Biochemist: The target is an Inovirus Gp2 family protein from Gammaproteobacteria, possibly one domain of it. Target sequence: MKLPYELSEKEFESLLLAAEKKYDSRISRYMLRRSLAVISDYLENYNRVFALRADLRFAQSHVPGEPDMPTCFQKDDEKAITRAIESLKSQLREEHKRSGRAGESAPLAYIWARERVTGEHPHYHLILLFDKEVYAYLGNYTESDADNMATRIQKAWCSAIGLDYPEYAYLPHFPKNHSAWFTRDDALTLSADYYDFLLRVAYLSKTYSKDSHDGYRNFGTSQLI
The binder is a 63-residue minibinder, two helices joined by a loop. Starting sequence: MKNFKFETKEEAKAEYRKYEDKIWKVMHKIDNTDDDDEKWELKDELKDLEEDLEVLEKIAYGR

Backbone model:
Amino acid sequence: MKLPYELSEKEFESLLLAAEKKYDSRISRYMLRRSLAVISDYLENYNRVFALRADLRFAQSHVPGEPDMPTCFQKDDEKAITRAIESLKSQLREEHKRSGRAGESAPLAYIWARERVTGEHPHYHLILLFDKEVYAYLGNYTESDADNMATRIQKAWCSAIGLDYPEYAYLPHFPKNHSAWFTRDDALTLSADYYDFLLRVAYLSKTYSKDSHDGYRNFGTSQLI
Amino acid sequence: MKNFKFETKEEAKAEYRKYEDKIWKVMHKIDNTDDDDEKWELKDELKDLEEDLEVLEKIAYGR
Repeated sequence: MKLPYELSEKEFESLLLAAEKKYDSRISRYMLRRSLAVISDYLENYNRVFALRADLRFAQSHVPGEPDMPTCFQKDDEKAITRAIESLKSQLREEHKRSGRAGESAPLAYIWARERVTGEHPHYHLILLFDKEVYAYLGNYTESDADNMATRIQKAWCSAIGLDYPEYAYLPHFPKNHSAWFTRDDALTLSADYYDFLLRVAYLSKTYSKDSHDGYRNFGTSQLI
Repeated sequence: MKNFKFETKEEAKAEYRKYEDKIWKVMHKIDNTDDDDEKWELKDELKDLEEDLEVLEKIAYGR
């Protein structure tokens, strides 16, 4: 069954193949389908969407070339990503209360992927979806006292891994094209900007860098609303 | 690893979608289970389902 804002099977297959070519990697069909379902389900509830990409990194654990000289003690266990998401949710609930806006805050929708190729620690790629009527911008994250989405993500990640904010606020990375904005009409027409966003979503479904010898999960999403 | 046999590709695609649903239900259980032994068993089940899904993908979609 097709949800109202889902791609047709032909469009899905085309996206899958385009992503495999662009990223030179096999794309997991089931991960991509779930990611797209999160997005289409969100559009059923919200016409104007702000999507945000963040990459979450762990601190270097040792001085380069000195394996016996630790630089920090961090919580790098499997639950790190879950703790970060829950911390962010908690911050948004409190901001909603302070704002005085009526009703309940919109649920946070997310897609995350864990990748490890060669580094000491894996990286988390995260995509967040927001109701654009409430949150529409990342914000200026170069100022540690700011109260914006970037600093909330920085605080959530530092808290999740047990490192001090703002000392470790550099660990989240926001790539140059971190933000996307789209509407139901963009999804219905498969606009060029929306399609470009879906290609960036497909990046999280790459299979070649998702080796989990440690038994940790490599992919997750929010529940459908 | 299961041995899948289907009369049509449409039957294979239907089974593939059932496995996708099973995977998401298992992931949900993992997220909501506090017991380490049960979580380990669920992760092992998840790995088996993912291996089966790769076989199903070849049959259903030729990948």
What does the site look like?

Structural biologist: First, a caution: the structures are computational models, and every increase, decrease or neutral effect we discuss is a computational estimate, not a measurement. The site is rich in positive charge. The target offers Arg29, Tyr30, Arg33 and Arg34 from a helix, with Arg26 and Ile27 in a loop beside them. Arg217 and Gln223 lie in other loops, near the strand residues Phe219 and Thr221, and Glu78 and Lys79 form a further patch. In the starting model, binder helix 1 runs along much of this surface: Glu20 pairs with Arg33, Ile23 packs against Tyr30, Trp24 against Arg34, and Asp31 pairs with Arg217. From helix 2, Glu50 and Leu53 reach Tyr30, while Glu57 and Tyr61 meet Arg29. Arg63, in the tail, pairs with the target's Glu20.

Biochemist: Trial 1 is H28D, on helix 1. His28 hydrogen-bonds to the target's Gln223 and packs against it. What does an acid do there?

Structural biologist: It is expected to help greatly, so H28D is carried forward. Asp28 still packs against Gln223 but trades the hydrogen bond for a salt bridge with Arg34. Nearby, the binder's Trp24 also picks up Arg33 and Ala37, and Asn32 now hydrogen-bonds to Gln223. The likely reason is charge: an acid suits a surface crowded with arginines.

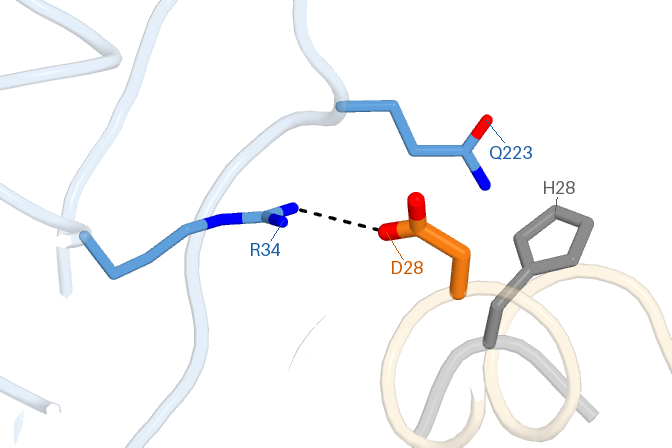
H28D, with the old side chain in gray, the new one in orange and the target's Arg34 and Gln223 in blue. In every panel, a dashed line is a polar contact in that particular model; only those that persist from model to model count as bonds in the text.

Biochemist: Trial 2 makes two substitutions in the best design so far, E20D and D28S. Glu20 packs on Tyr30 and pairs with Arg33, and Asp28 pairs with Arg34. Can shorter side chains hold on?

Structural biologist: The pair is expected to hurt badly, and the best design so far stays as it was. The model no longer places the binder with any confidence, so there are no new contacts to read. Asp20 keeps its charge but is shorter, while Ser28 has no charge to offer Arg34. Either could be to blame, and this trial can't separate them.

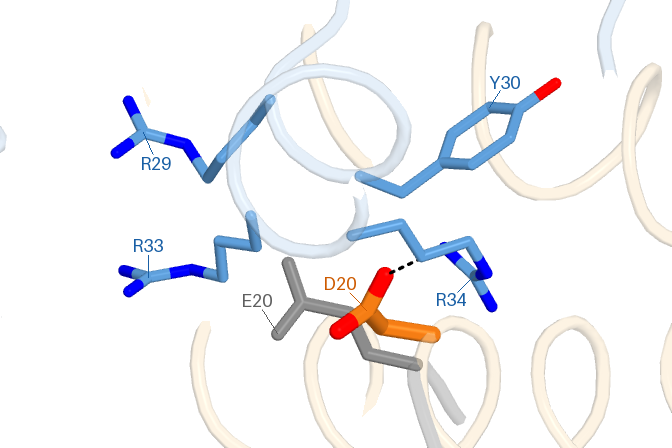
E20D, with the target's Arg29, Tyr30, Arg33 and Arg34.

Biochemist: Trial 3 moves to helix 2 with K39E. Lys39 sits near the target's Lys79, like facing like. Does reversing the charge matter?

Structural biologist: It is expected to make essentially no difference, so Lys39 stays. Glu39 does form a salt bridge with Lys79, but it also comes close to the target's Glu78. Perhaps the attraction and the repulsion roughly cancel.

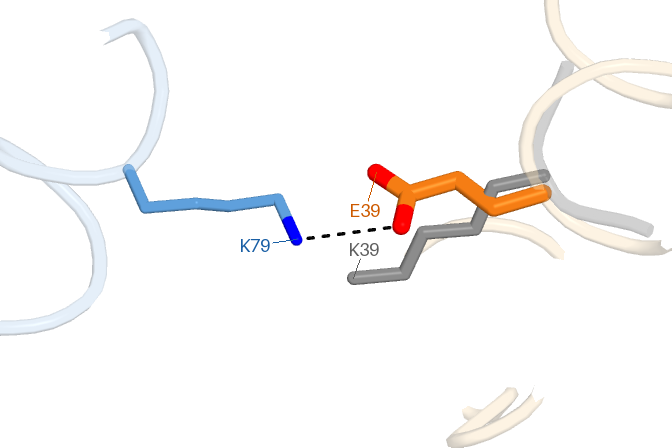
K39E, with the target's Lys79.

Biochemist: Trial 4 is D36V, at the start of helix 2. Asp36 has a salt bridge with Lys79. What if that acid becomes a small greasy residue?

Structural biologist: The prediction is a tie, and Asp36 is kept. Val36 has no steady contact with the target, so the salt bridge is gone, while the binder's Arg17 now packs against Arg33. The lost bridge seems to be worth little in this model.

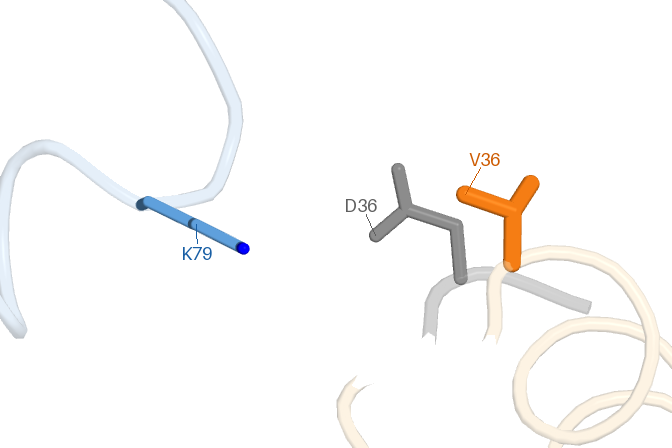
D36V, with the target's Lys79.

Biochemist: Trial 5 pairs E20Q on helix 1 with L53I on helix 2. Both residues touch Tyr30, and Glu20 also pairs with Arg33. Is this a gentle change?

Structural biologist: No, it is expected to hurt severely, and neither substitution is kept. Confidence in the binder's placement collapses. Gln20 is about the size of glutamate but neutral, so it can't form a salt bridge with Arg33. Ile53 is still greasy, only differently shaped. The charge loss is the easier suspect, though the pair leaves that unproven.

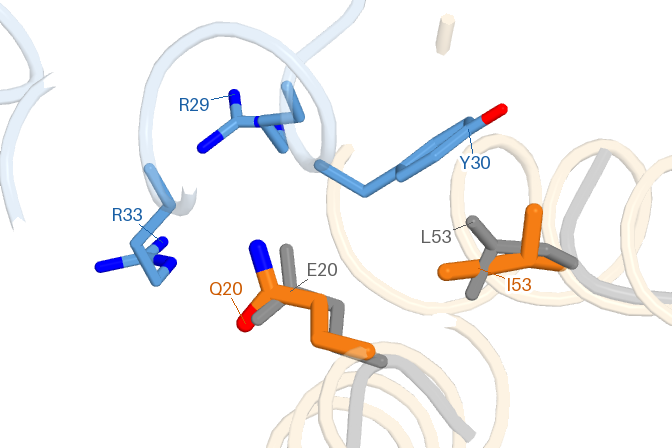
E20Q and L53I, laid onto the earlier design's pose, with the target's Arg29, Tyr30 and Arg33.

Biochemist: Trial 6 is D31N, near the end of helix 1. Asp31 pairs with Arg217. Can a neutral amide stand in?

Structural biologist: It is expected to hurt, so Asp31 remains. Asn31 gives up the salt bridge and instead hydrogen-bonds through its side chain to the backbone of Thr221. A salt bridge between the binder's Glu54 and the target's Lys210 disappears too. Losing negative charge beside Arg217 probably costs more than the new hydrogen bond returns.

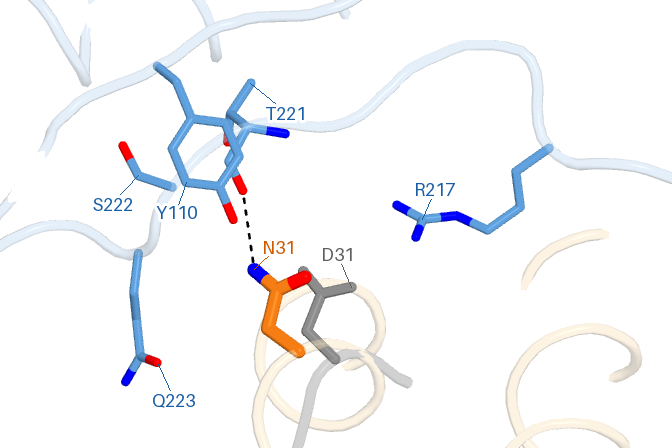
D31N, with the target's Tyr110, Arg217, Thr221, Ser222 and Gln223.

Biochemist: Trial 7 changes two helix 2 residues, E57Q and Y61W. Glu57 has salt bridges with Arg26 and Arg29, and Tyr61 packs on Arg29. What happens?

Structural biologist: Together they are expected to hurt badly, and the best design so far is unchanged. No trustworthy placement survives. Gln57 removes a charge that had two arginine partners, while Trp61 is still aromatic but bulkier. That makes the glutamine a plausible culprit, no more, because the two were not tried apart.

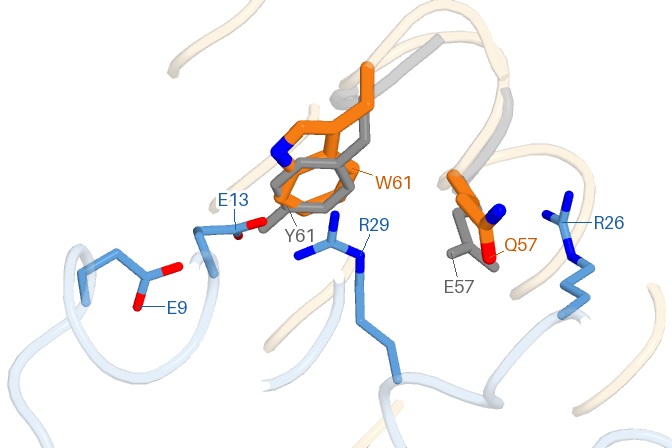
E57Q and Y61W, laid onto the earlier design's pose, with the target's Glu9, Glu13, Arg26 and Arg29.

Biochemist: Trial 8 is N32D, at the end of helix 1. Asn32 hydrogen-bonds to Gln223. Does adding a charge alter that?

Structural biologist: It is expected to help, and N32D joins H28D in the best design so far. The hydrogen bond to Gln223 is kept, and Arg17 gains packing against Arg33. Those contacts explain little of the gain. A further negative charge facing such a positive surface may favor binding in general, but that is an inference.

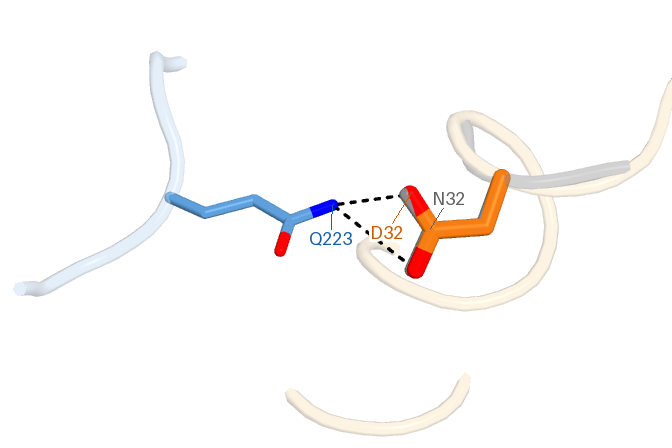
N32D, with the target's Gln223.

Biochemist: Trial 9 tries K39E again, now with Asp32 present. In this model Lys39 has no steady contact with the target. Same result as before?

Structural biologist: This time it is expected to hurt, so Lys39 stays. Glu39 again pairs with Lys79 and again sits near Glu78, but Asp36 loses its own salt bridge with Lys79. One acid appears to replace another at the same lysine, with Glu78's repulsion added. Why the earlier tie becomes a loss isn't fully clear from the contacts.

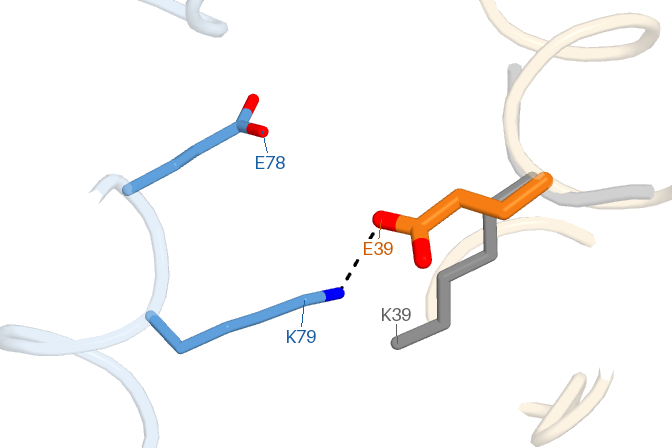
K39E, with the target's Glu78 and Lys79.

Biochemist: Trial 10 combines W24Y on helix 1 with D34K in the loop between the helices. Trp24 packs on Arg33, Arg34, Ala37 and Leu224, while Asp34 touches nothing steadily. Is the smaller aromatic enough?

Structural biologist: The pair is expected to help, and both substitutions are carried forward. Tyr24 touches fewer residues, packing on Tyr30 and Arg34, but its side chain adds a hydrogen bond to the backbone of Tyr30. Tyrosine's mix of ring and hydroxyl may suit this spot. Lys34 has no steady target contact either, yet its share of the gain can't be ruled out.

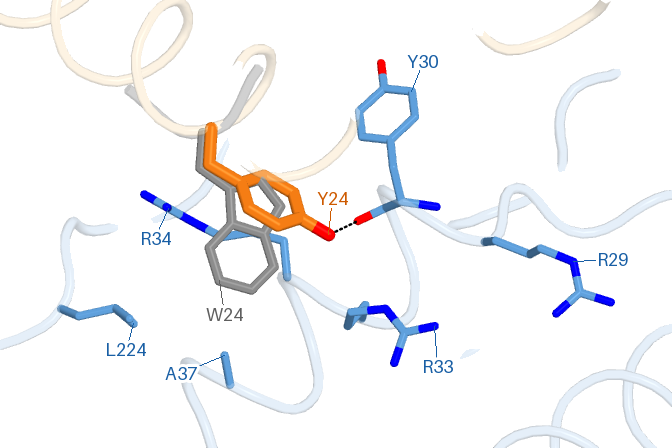
W24Y, with the target's Arg29, Tyr30, Arg33, Arg34, Ala37 and Leu224.

Biochemist: Trial 11 is D28H, which puts the original histidine back into the best design so far. Does Asp28 still matter with Tyr24 and Asp32 around it?

Structural biologist: Very much: the reversal is expected to hurt greatly, and Asp28 stays. His28 still packs on Gln223 but has no salt bridge with Arg34. Arg17 gains one with the target's Glu9, which evidently doesn't make up for it. The simplest reading is again that this position wants a negative charge.

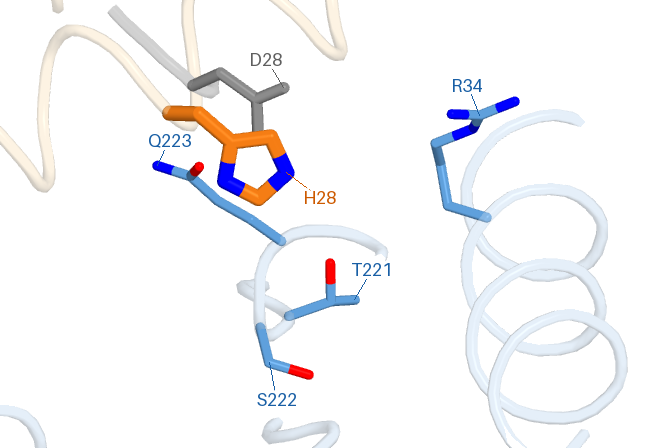
D28H, with the target's Arg34, Thr221, Ser222 and Gln223.

Biochemist: Trial 12 is R63W, in the tail. Arg63 pairs with the target's Glu20, and its side chain also hydrogen-bonds to the backbone of Ile27. Its own backbone bonds to Arg26. But it lies close to Arg26 and Arg29, both of like charge. Would a neutral aromatic be better?

Structural biologist: It is expected to hurt, so Arg63 is kept. Trp63 only packs on Arg26, though Arg17 gains a salt bridge with Glu9. A tryptophan has no charge to pair with the target's Glu20, which may outweigh any relief from the neighboring arginines.

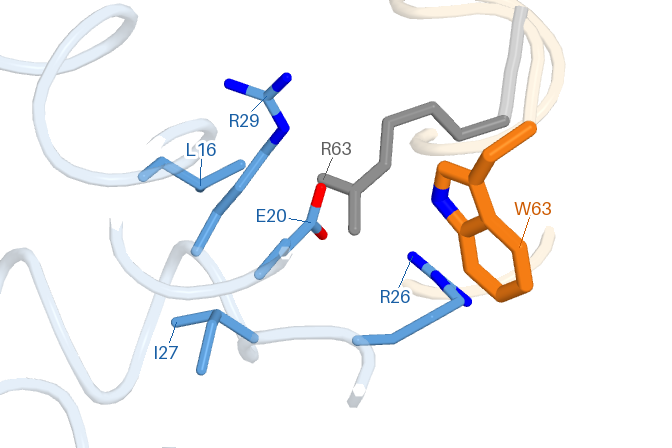
R63W, with the target's Leu16, Glu20, Arg26, Ile27 and Arg29.

Biochemist: Trial 13 joins I30Y, on helix 1, to R63K. Ile30 packs on Arg217, and Lys63 would keep the tail's positive charge. Where does that land?

Structural biologist: Level with the best design so far, by prediction, so neither is adopted. Tyr30 on the binder still packs on Arg217. Lys63 has no steady contact with the target, and Lys43 gains packing on Glu78. The contacts don't explain why losing Arg63's bonds costs nothing here; one substitution may be masking the other.

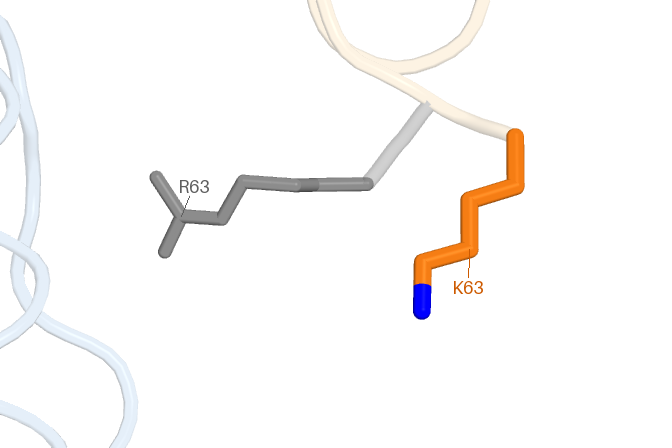
R63K, with the old binder laid onto the new pose; no target residue is close enough to be drawn.

Biochemist: Trial 14 is R17H with E57K. Arg17 packs on Arg33 despite the like charge, and Glu57 pairs with Arg26 and Arg29. What does this pair do?

Structural biologist: It is expected to hurt severely, and the best design so far stands. The binder can't be placed with confidence. Lys57 would put a positive charge where an acid had two arginine partners, a likely source of repulsion. The part played by His17 remains unknown.

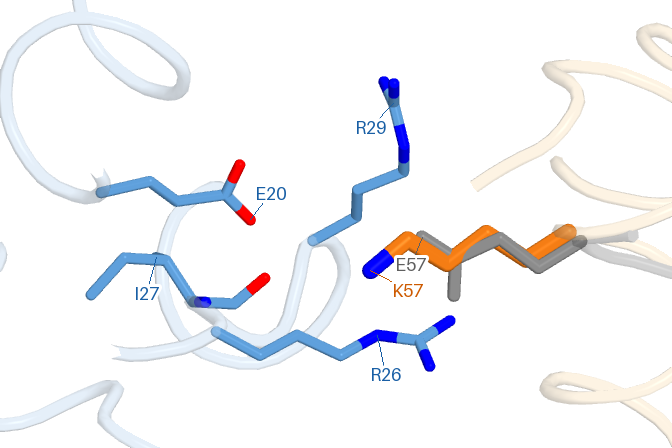
E57K, laid onto the earlier design's pose, with the target's Glu20, Arg26, Ile27 and Arg29.

Biochemist: Trial 15 takes E20Q alone. Glu20 now pairs with Arg33, packs on it and on Tyr30, and hydrogen-bonds to Tyr30's backbone. Is the charge essential?

Structural biologist: The prediction says so: this single substitution is expected to hurt badly, and Glu20 stays. Once more the binder loses its confident placement. Because glutamine is so close in size, the missing charge is the most likely reason. It also strengthens the case against Gln20 in the earlier pair with L53I.

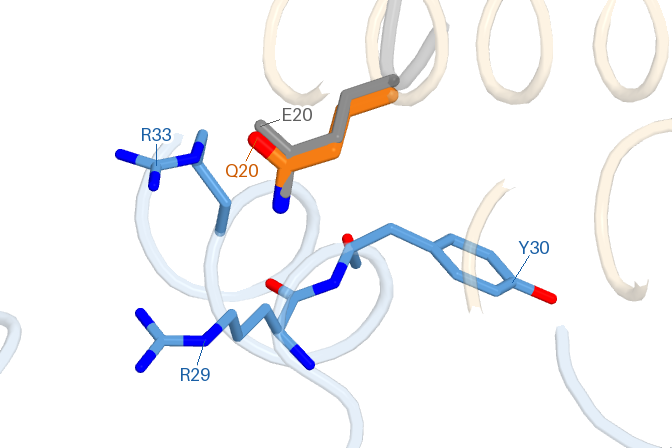
E20Q, laid onto the earlier design's pose, with the target's Arg29, Tyr30 and Arg33.

Biochemist: Trial 16 is I23S with E50S. Ile23 packs on Tyr30, and Glu50 packs on it and hydrogen-bonds to it. Can two small serines serve?

Structural biologist: They are expected to hurt badly, and neither is kept. No confident placement remains. Serine is too small to replace much of either side chain's reach, so Tyr30 probably loses support from both helices. Which loss matters more is unresolved.

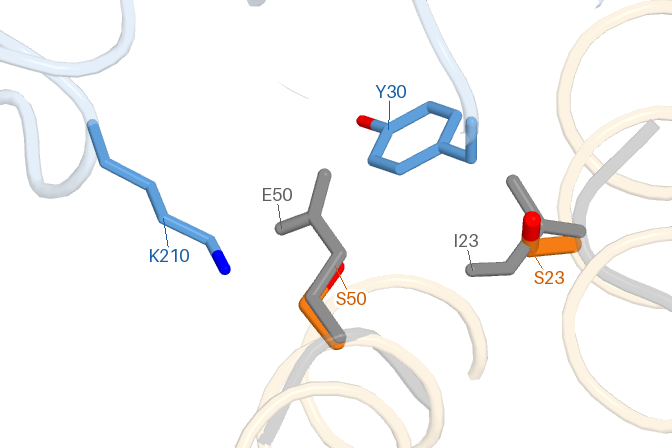
I23S and E50S, laid onto the earlier design's pose, with the target's Tyr30 and Lys210.

Biochemist: So which design is the overall best?

Structural biologist: The one carrying H28D, N32D, W24Y and D34K, expected to be far better than the start. Final sequence: MKNFKFETKEEAKAEYRKYEDKIYKVMDKIDDTKDDDEKWELKDELKDLEEDLEVLEKIAYGR

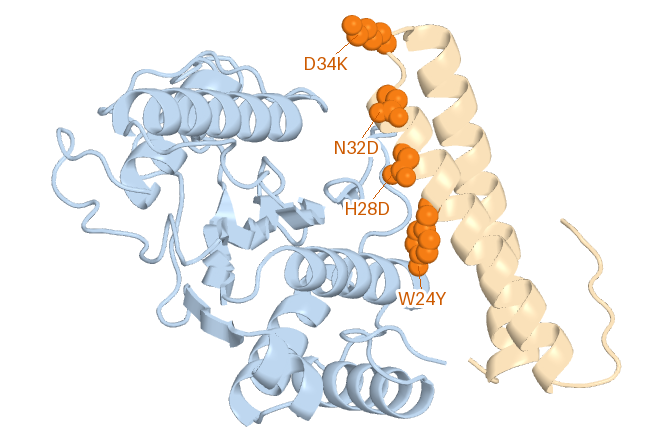
The whole final complex, target in pale blue and binder in pale orange, with the side chains that differ from the start as orange spheres.

Biochemist: What does this target want from a binder?

Structural biologist: The predictions favor acids on helix 1, facing the arginines. Position 20 wants glutamate for Arg33 and Tyr30, since glutamine alone is expected to ruin the design. Position 28 wants aspartate for Arg34, with histidine much worse in both directions. Position 31 wants aspartate for Arg217, and aspartate also beats asparagine at 32, beside Gln223.

Around Tyr30, the predictions favor tyrosine at 24, though that gain came together with D34K. Ile23, Glu50 and Leu53 are best left alone, as changes there failed only in pairs and their separate worth is unknown. The same caution covers Arg17, Glu57 and Tyr61 near Arg29 and Arg33.

In the tail, arginine is favored over tryptophan at 63, while lysine tied when paired with I30Y. Near Lys79 there is little to gain: valine at 36 ties, and glutamate at 39 ties or hurts, perhaps because Glu78 is close. Above all, avoid neutralizing the acids that meet the target's arginines.